Antibody variants against a halobacterial protein

The target is the nucleotide modification associated domain-containing protein from Halobacteria.

Target sequence: MDDGVTELEQRSRIYQDETIARIRVLEVPSSETYPRGVKYAFHYGVRGAPNPIIRFDNHHGPDELHLETETFELNRPALTTLRNAWIAALPAAKRSDWR

Starting antibody Fv, numbered sequentially along each chain: VH: QVQLVQSGAEVKKPGSSVKVSCKASGYNFTDDDISWVRQAPGQGLEWMGRIYPDYGKTNYAQKFQGRVTITADKSTSTAYMELSSLRSEDTAVYYCARGLVESFSDGTLAYWGQGTTVTVSS VL: QSVLTQPPSASGTPGQRVTISCSGSSSFFGVPNINWYQQLPGTAPKLLIYDNDLRPRGVPDRFSGSKSGTSASLAISGLQSEDEADYYCAAFDDGLKVGVFGGGIKLTVL

Predicted structure:
Amino acid sequence: MDDGVTELEQRSRIYQDETIARIRVLEVPSSETYPRGVKYAFHYGVRGAPNPIIRFDNHHGPDELHLETETFELNRPALTTLRNAWIAALPAAKRSDWR
Amino acid sequence: QVQLVQSGAEVKKPGSSVKVSCKASGYNFTDDDISWVRQAPGQGLEWMGRIYPDYGKTNYAQKFQGRVTITADKSTSTAYMELSSLRSEDTAVYYCARGLVESFSDGTLAYWGQGTTVTVSS
Amino acid sequence: QSVLTQPPSASGTPGQRVTISCSGSSSFFGVPNINWYQQLPGTAPKLLIYDNDLRPRGVPDRFSGSKSGTSASLAISGLQSEDEADYYCAAFDDGLKVGVFGGGIKLTVL
């Protein structure tokens, strides 16, 4: 356990169709990179593919949506909004795994 | 397929610099970090630094701070690592590597270049 | 600076299970995910395990990883002669924004 960092969630599911869905949410000390004190990722994609199908993260600081090969900057979204949007983007059969 | 192709072997004199290239293909070059790792003969892996090509943001291991410069050219999908003030201890194989998209660790290195041997000798 | 410590060597016999260890320094442990790499002689490293316990596509399930506290383990079941290689644990220090490799462990298959 280190100073000021708390893992709030880390969960992964590999599916039989060779896709993977993953969530990680960390509480971190506020910093220039993480001014709200949170580092997160919501990922869905084909295992080993060069790009996600869909991913929300602030890996490099900015809040981003990665959609296939495109990246969009988001305006300080709430984590619950991101989680719900990410779940809604999963194939219907997989959504209940994450509610 | 993700592919990283590095420039060829180099022989250098002490005090000089070397610049190794790493040309990426099979993905959007600006979407992921490129990291540099070296390995001296008979020794372990040593992380040197990384660049995020979209912003040009870099991080360097303390050991190399001030001697290493990592850059990226988005127009050619190529990363470069330059190491200055070379000494014999810098003789090593230098690798570039790219992360795994589904990994949440910044340091996961899933795709590796073939390596570039740099020999520093008098 | 964060340090990952590995024993210098390990050995096993074909068909057996071997466990390779990695321990972290106090300022680094607990949160960073641990990755494992295999390096066959004369080749680039190959990612075996990422984020503590996940296998990349194409890595057989006889390789498994775990993490507890400041320690991580790579287990290899059904040991084969081609598993003779160097194995590195690795992590990323979010505080310093740098990657860290353990010193590596040479696995010999007898």
């Amino acid at each position: 356990m280190d100073d000021g960092v708390t893992e709030l969630e880390q969960r992964s599911r590999i599916y039989q169709d060779e896709t993977i869905a993953r969530i990680r949410v960390l509480e971190v000390p506020s910093s220039e990179t993480y001014p709200r004190g949170v580092k997160y990722a919501f990922h869905y994609g084909v295992r080993g593919a060069p790009n996600p199908i869909i991913r929300f993260d602030n890996h490099h600081g900015p809040d981003e949506l990665h959609l296939e090969t495109e990246t969009f900057e988001l305006n300080r979204p709430a984590l619950t909004t991101l989680r719900n949007a990410w779940i809604a983007a999963l194939p219907a059969a997989k959504r209940s795994d994450w509610r | 397929q993700v592919q990283l192709v590095q420039s060829g072997a180099e022989v250098k004199k002490p005090g000089s610099s070397v610049k190794v290239s790493c040309k990426a293909s099979g993905y959007n070059f600006t979407d992921d970090d490129i990291s540099w790792v070296r390995q001296a003969p008979g020794q372990g892996l040593e992380w040197m630094g990384r660049i995020y090509p979209d912003y040009g943001k870099t991080n360097y291991a303390q050991k190399f701070q001030g001697r290493v410069t990592i850059t990226a050219d988005k127009s050619t999908s190529t990363a470069y690592m330059e190491l200055s003030s070379l000494r014999s201890e810098d003789t090593a194989v230098y690798y570039c590597a790219r992360g795994l998209v589904e990994s949440f660790s910044d340091g996961t290195l899933a795709y590796w270049g073939q390596g570039t041997t740099v020999t520093v000798s008098s | 600076q964060s340090v990952l410590t590995q024993p210098p060597s390990a050995s096993g016999t074909p068909g057996q299970r071997v466990t390779i260890s990695c321990s972290g320094s106090s300022s680094f442990f607990g949160v960073p995910n641990i990755n494992w790499y295999q390096q066959l002689p004369g080749t680039a490293p190959k990612l075996l395990i990422y984020d503590n316990d996940l296998r990349p596509r194409g890595v057989p399930d006889r390789f498994s990883g775990s993490k507890s506290g400041t320690s991580a383990s790579l287990a290899i079941s059904g040991l084969q002669s081609e598993d003779e290689a160097d194995y590195y644990c690795a992590a990323f220090d979010d505080g310093l924004k740098v990657g860290v490799f353990g010193g590596g462990i040479k696995l010999t298959v007898l």

All structures and outcomes here come from computation, and none reflects a measured affinity.

1. Problem: How does heavy R98W/F104Y, in CDR-H3, compare with the starting design, the first parent? Solution: It comes out behind in the prediction. Heavy W98 rests against target P50 without arginine's hydrogen bond to that backbone. Heavy Y104 reaches target Q10 and R11 but leaves I23, A41 and H43, perhaps because its hydroxyl suits that patch poorly. Either mutation could be responsible.

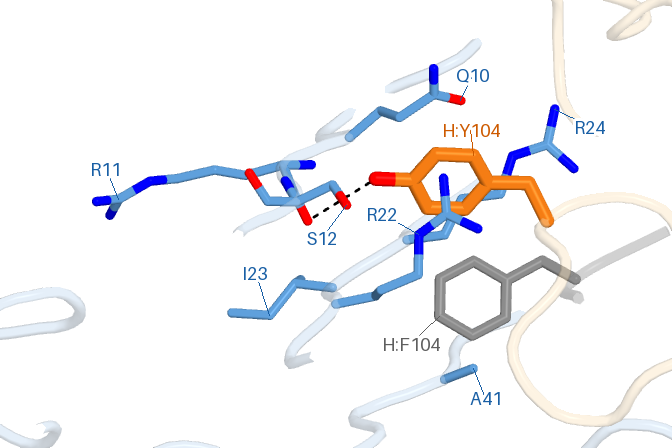
Heavy F104Y near target Q10, R22 and R24, with the old side chain gray, the new one orange and target residues blue. Each close-up shows one of several predicted models, with close polar atoms joined by dashes; the text follows the consensus of the predictions, so the two can differ.

2. Problem: What follows from light K97E, a charge reversal in CDR-L3? Solution: The modelled interface improves, and this becomes the parent. Lysine only grazes target Y34, whereas glutamate lies against target T33 and hydrogen-bonds to it. An acceptor seems well suited to this threonine.

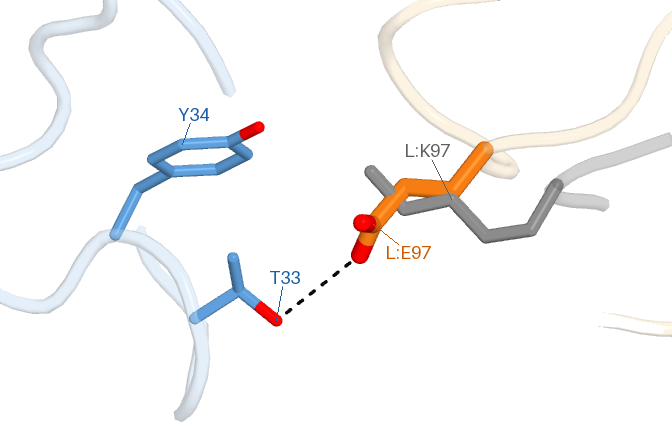
Light K97E beside target T33 and Y34.

3. Problem: What does heavy Y52M/K57L do in CDR-H2? Solution: Predicted binding is unchanged, so the parent stays. Methionine keeps tyrosine's contact with target H60 and adds H59, but drops the hydrogen bond to E64. Leucine loses most of lysine's contact with target T33 and H60. A new bond from heavy D33 to target H59 may compensate.

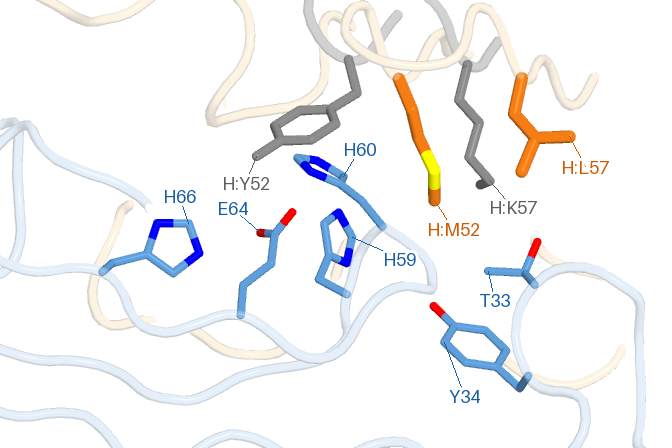
Heavy Y52M/K57L with target T33, H59, H60 and E64.

4. Problem: How does heavy Y52R fare alone? Solution: It draws level with the parent in the prediction. Arginine still leans on target H60 and exchanges the hydrogen bond to E64 for bonds to Y34 and the H59 backbone, apparently an even trade.

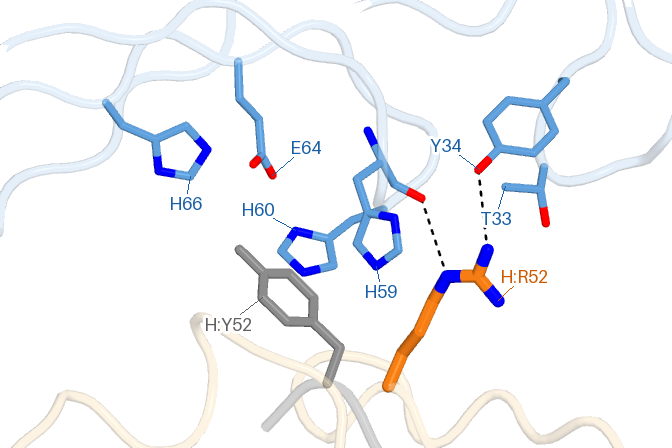
Heavy Y52R among target Y34, H59, H60 and E64.

5. Problem: What is the effect of heavy Y111Q, at the end of CDR-H3? Solution: The modelled interface holds steady. Tyrosine hydrogen-bonds to the backbone of target G48, while glutamine finds no lasting partner, which suggests this bond is dispensable.

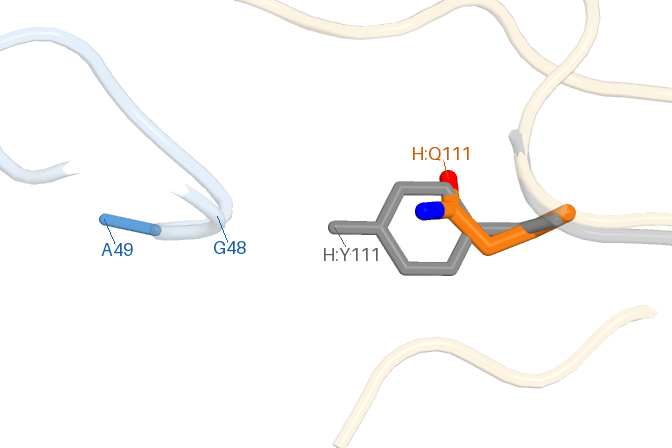
Heavy Y111Q near target G48 and A49.

6. Problem: What happens with heavy Y52R/light D51N, in CDR-H2 and CDR-L2? Solution: There is no clear predicted gain or loss. Heavy R52 again bonds to target Y34, and neutral light N51 gives up aspartate's salt bridge to target R22. New contact between heavy D54 and target H60 may offset that loss.

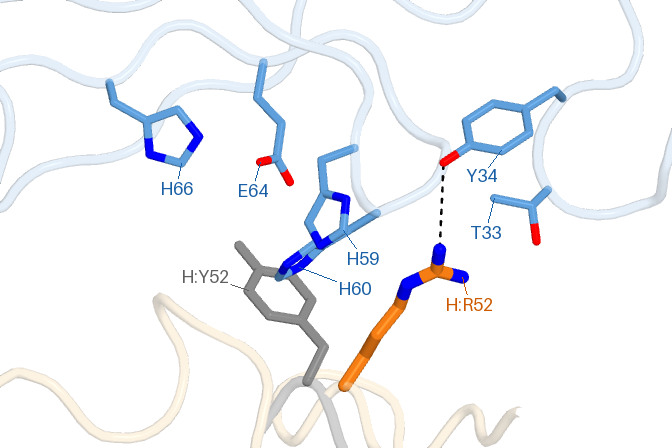
Heavy Y52R with target Y34, H60 and E64.

7. Problem: How does heavy D54R, a charge reversal in CDR-H2, turn out? Solution: It is predicted to strengthen binding and is carried forward. Aspartate sits close to the similarly charged target E64, whereas arginine settles against target T71 and hydrogen-bonds to it. Relief of repulsion and the new contact probably both help.

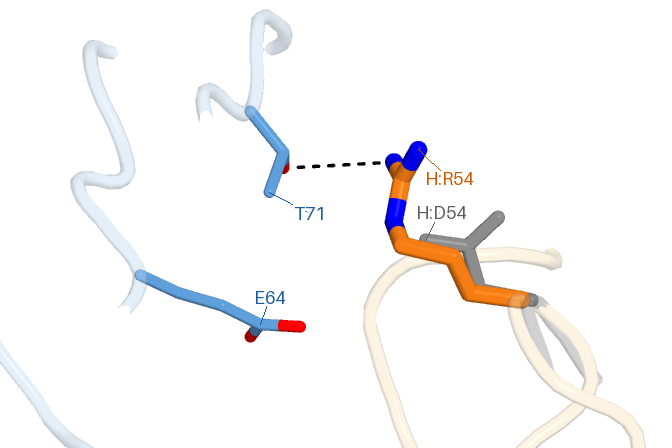
Heavy D54R beside target E64 and T71.

8. Problem: What does light R55K do in CDR-L2? Solution: Predicted binding stays about the same. Both residues bond to target R47 through their own backbone, which plausibly makes the side-chain swap immaterial.

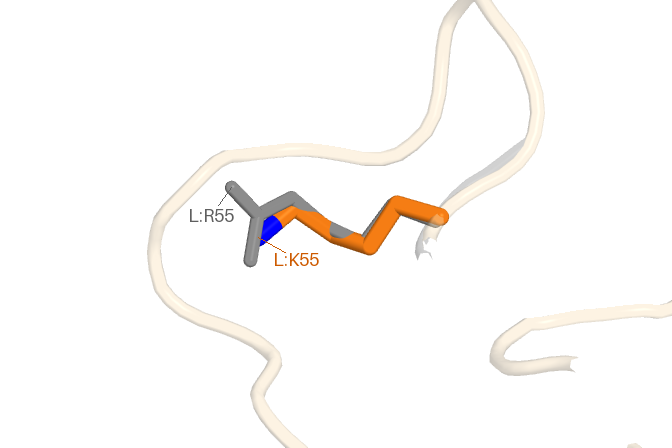
Light R55K, with no target residue near enough to draw.

9. Problem: Where does heavy D31N/light E97S, in CDR-H1 and CDR-L3, rank? Solution: The prediction puts it alongside the parent, which is retained. Heavy N31 keeps aspartate's hydrogen bond to target T71 and also reaches the T69 backbone. Light S97 loses glutamate's bond to target T33, so the changes may cancel.

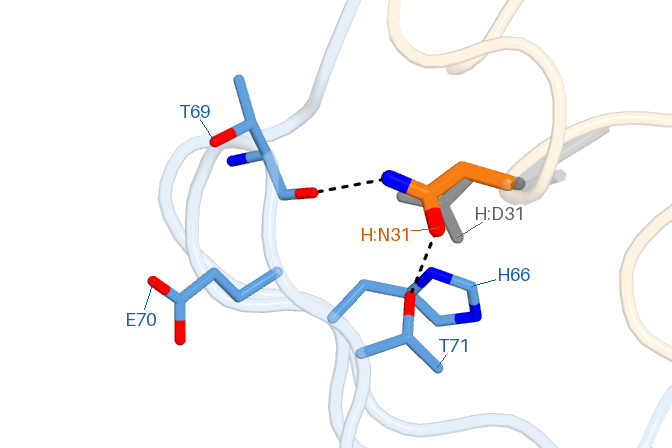
Heavy D31N near target H66, T69 and T71.

10. Problem: What comes of heavy Y27L/light R57Q, in CDR-H1 and CDR-L2? Solution: The modelled interface is no better or worse. Either residue at heavy 27 merely brushes target P50. Light Q57 trades arginine's salt bridge with target E18 for contact with R47, so that bridge appears inessential here.

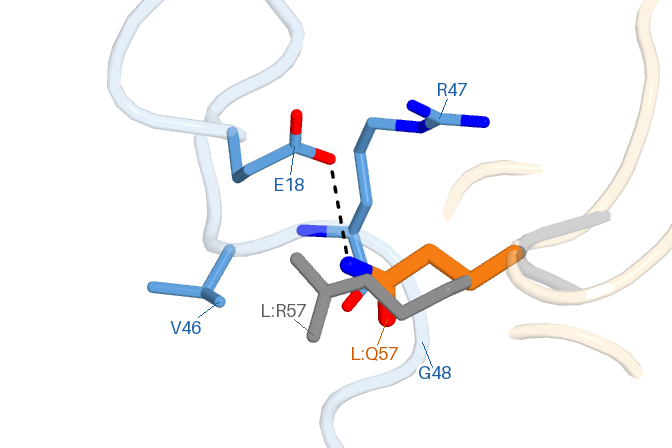
Light R57Q with target E18 and R47.

11. Problem: How does heavy E102N/S103W, in the middle of CDR-H3, perform? Solution: Predicted binding is reduced. In the parent, heavy E102 lies against target I20, H43 and R47 and bonds to R22 and G48, while heavy S103 hardly engages. Tryptophan now takes over much of glutamate's site, and asparagine shifts toward target P52 and R55. The added bulk may displace the loop, but neither mutation is tested alone.

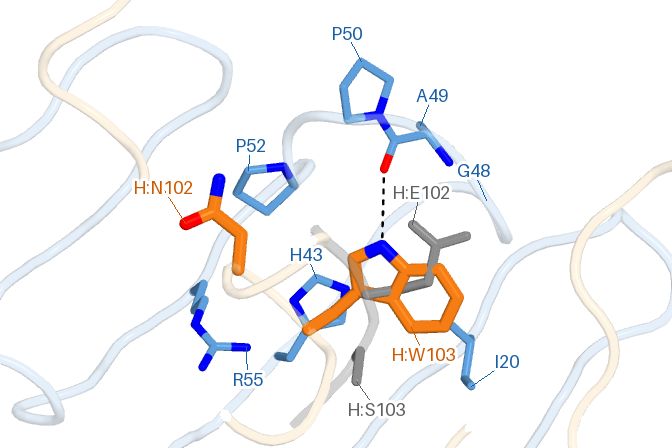
Heavy E102N/S103W near target I20, H43, P52 and R55, with the old binder laid onto the new pose.

12. Problem: What is the result of heavy Y52H, in CDR-H2? Solution: It is predicted to weaken binding. Histidine bonds to target H60 but loses tyrosine's contacts with E64, and light E97 loses its bond to target T33. Methionine and arginine also give up the E64 bond, without penalty in an earlier parent, so that loss alone does not explain the result.

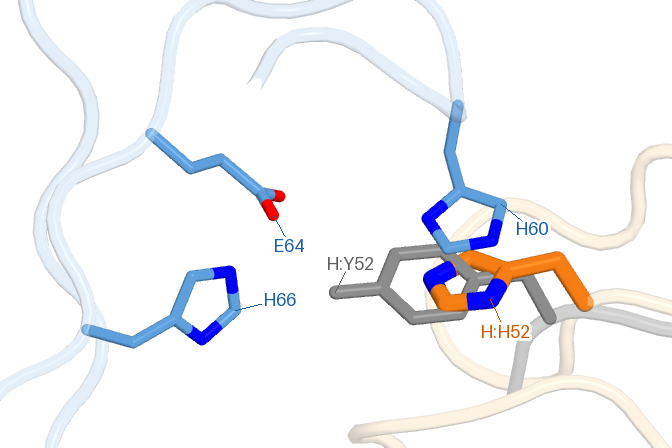
Heavy Y52H beside target H60, E64 and H66.

13. Problem: How does light G30S, in CDR-L1, compare? Solution: Predicted binding is unchanged. Neither glycine nor serine makes sustained contact with the target, so the added hydroxyl presumably has little to offer.

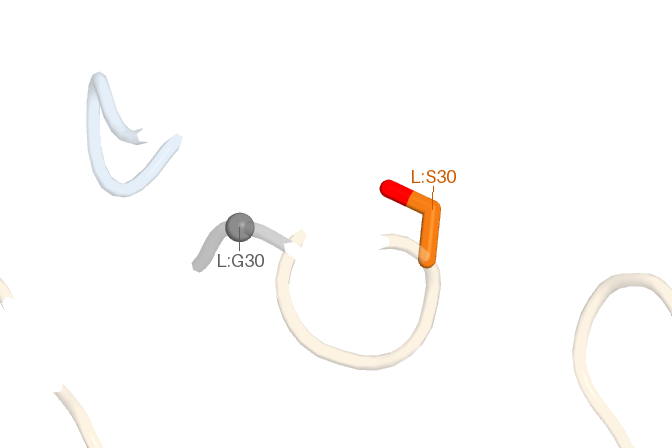
Light G30S, with the old binder laid onto the new pose and no target residue close enough to show.

14. Problem: What follows from heavy D31N/F104L, in CDR-H1 and CDR-H3? Solution: The pair comes out ahead in the prediction and becomes the parent. Asparagine again adds a bond to the target T69 backbone. Leucine keeps phenylalanine's packing against target R22, I23, R24 and A41 but leaves H43, and the heavy S103 backbone gains a bond to target R55. A smaller hydrophobic side chain may let the loop settle, though neither mutation can be credited alone.

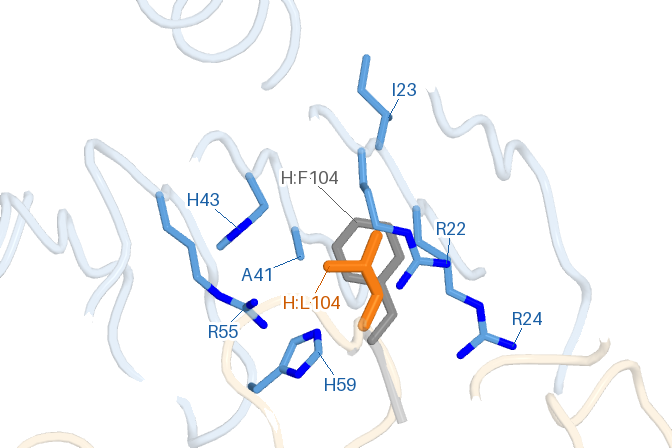
Heavy F104L among target R22, I23, R24, A41 and H43.

15. Problem: What does heavy N28S do in CDR-H1? Solution: It roughly ties with the parent in the prediction and is not kept. The shorter serine loses asparagine's hydrogen bond to the target T69 backbone and only skims N51 and T69. That bond seems to contribute little here.

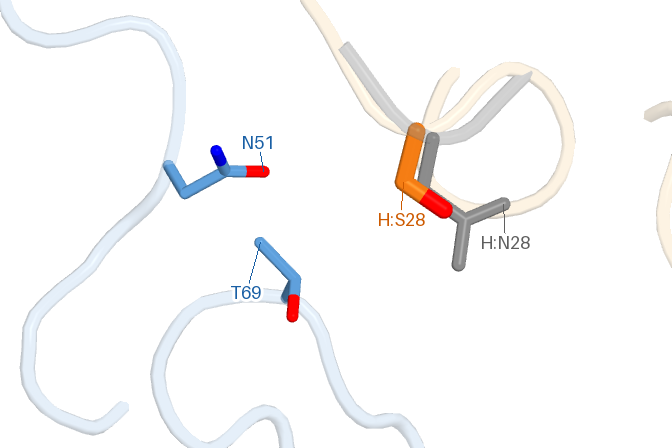
Heavy N28S near target N51 and T69.

The best design overall comes from trial 14. It carries heavy D31N/D54R/F104L and light K97E, ranks far ahead of the start in the prediction, and has a confidently modelled interface.

Final sequence: VH: QVQLVQSGAEVKKPGSSVKVSCKASGYNFTNDDISWVRQAPGQGLEWMGRIYPRYGKTNYAQKFQGRVTITADKSTSTAYMELSSLRSEDTAVYYCARGLVESLSDGTLAYWGQGTTVTVSS VL: QSVLTQPPSASGTPGQRVTISCSGSSSFFGVPNINWYQQLPGTAPKLLIYDNDLRPRGVPDRFSGSKSGTSASLAISGLQSEDEADYYCAAFDDGLEVGVFGGGIKLTVL

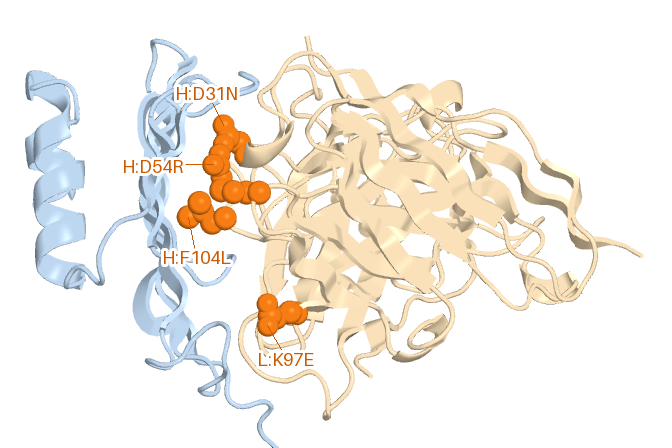
The final complex, with the target pale blue, the binder pale orange and side chains that differ from the start as orange spheres.

The predictions favor an interface built around CDR-H3. Heavy V101 covers target P50 to P52, heavy E102 lies against target I20, H43 and R47, and a nonpolar residue at heavy 104, leucine in the best design, meets target R22 to R24 and A41. Acidic heavy D106 and light D94 pair with target K39, although neither is varied.

Around this center, the predictions favor arginine over aspartate at heavy 54, near target E64 and T71, and glutamate over lysine at light 97, beside target T33. Asparagine at heavy 31 suits target T69 and T71. Heavy 52 accommodates tyrosine, arginine or, alongside heavy K57L, methionine against target H60, while heavy 28 and 111 and light 30 and 55 tolerate the substitutions tried. The changes to avoid, on predicted binding, are heavy Y52H and the pairs heavy R98W/F104Y and heavy E102N/S103W, both of which add aromatic bulk to CDR-H3.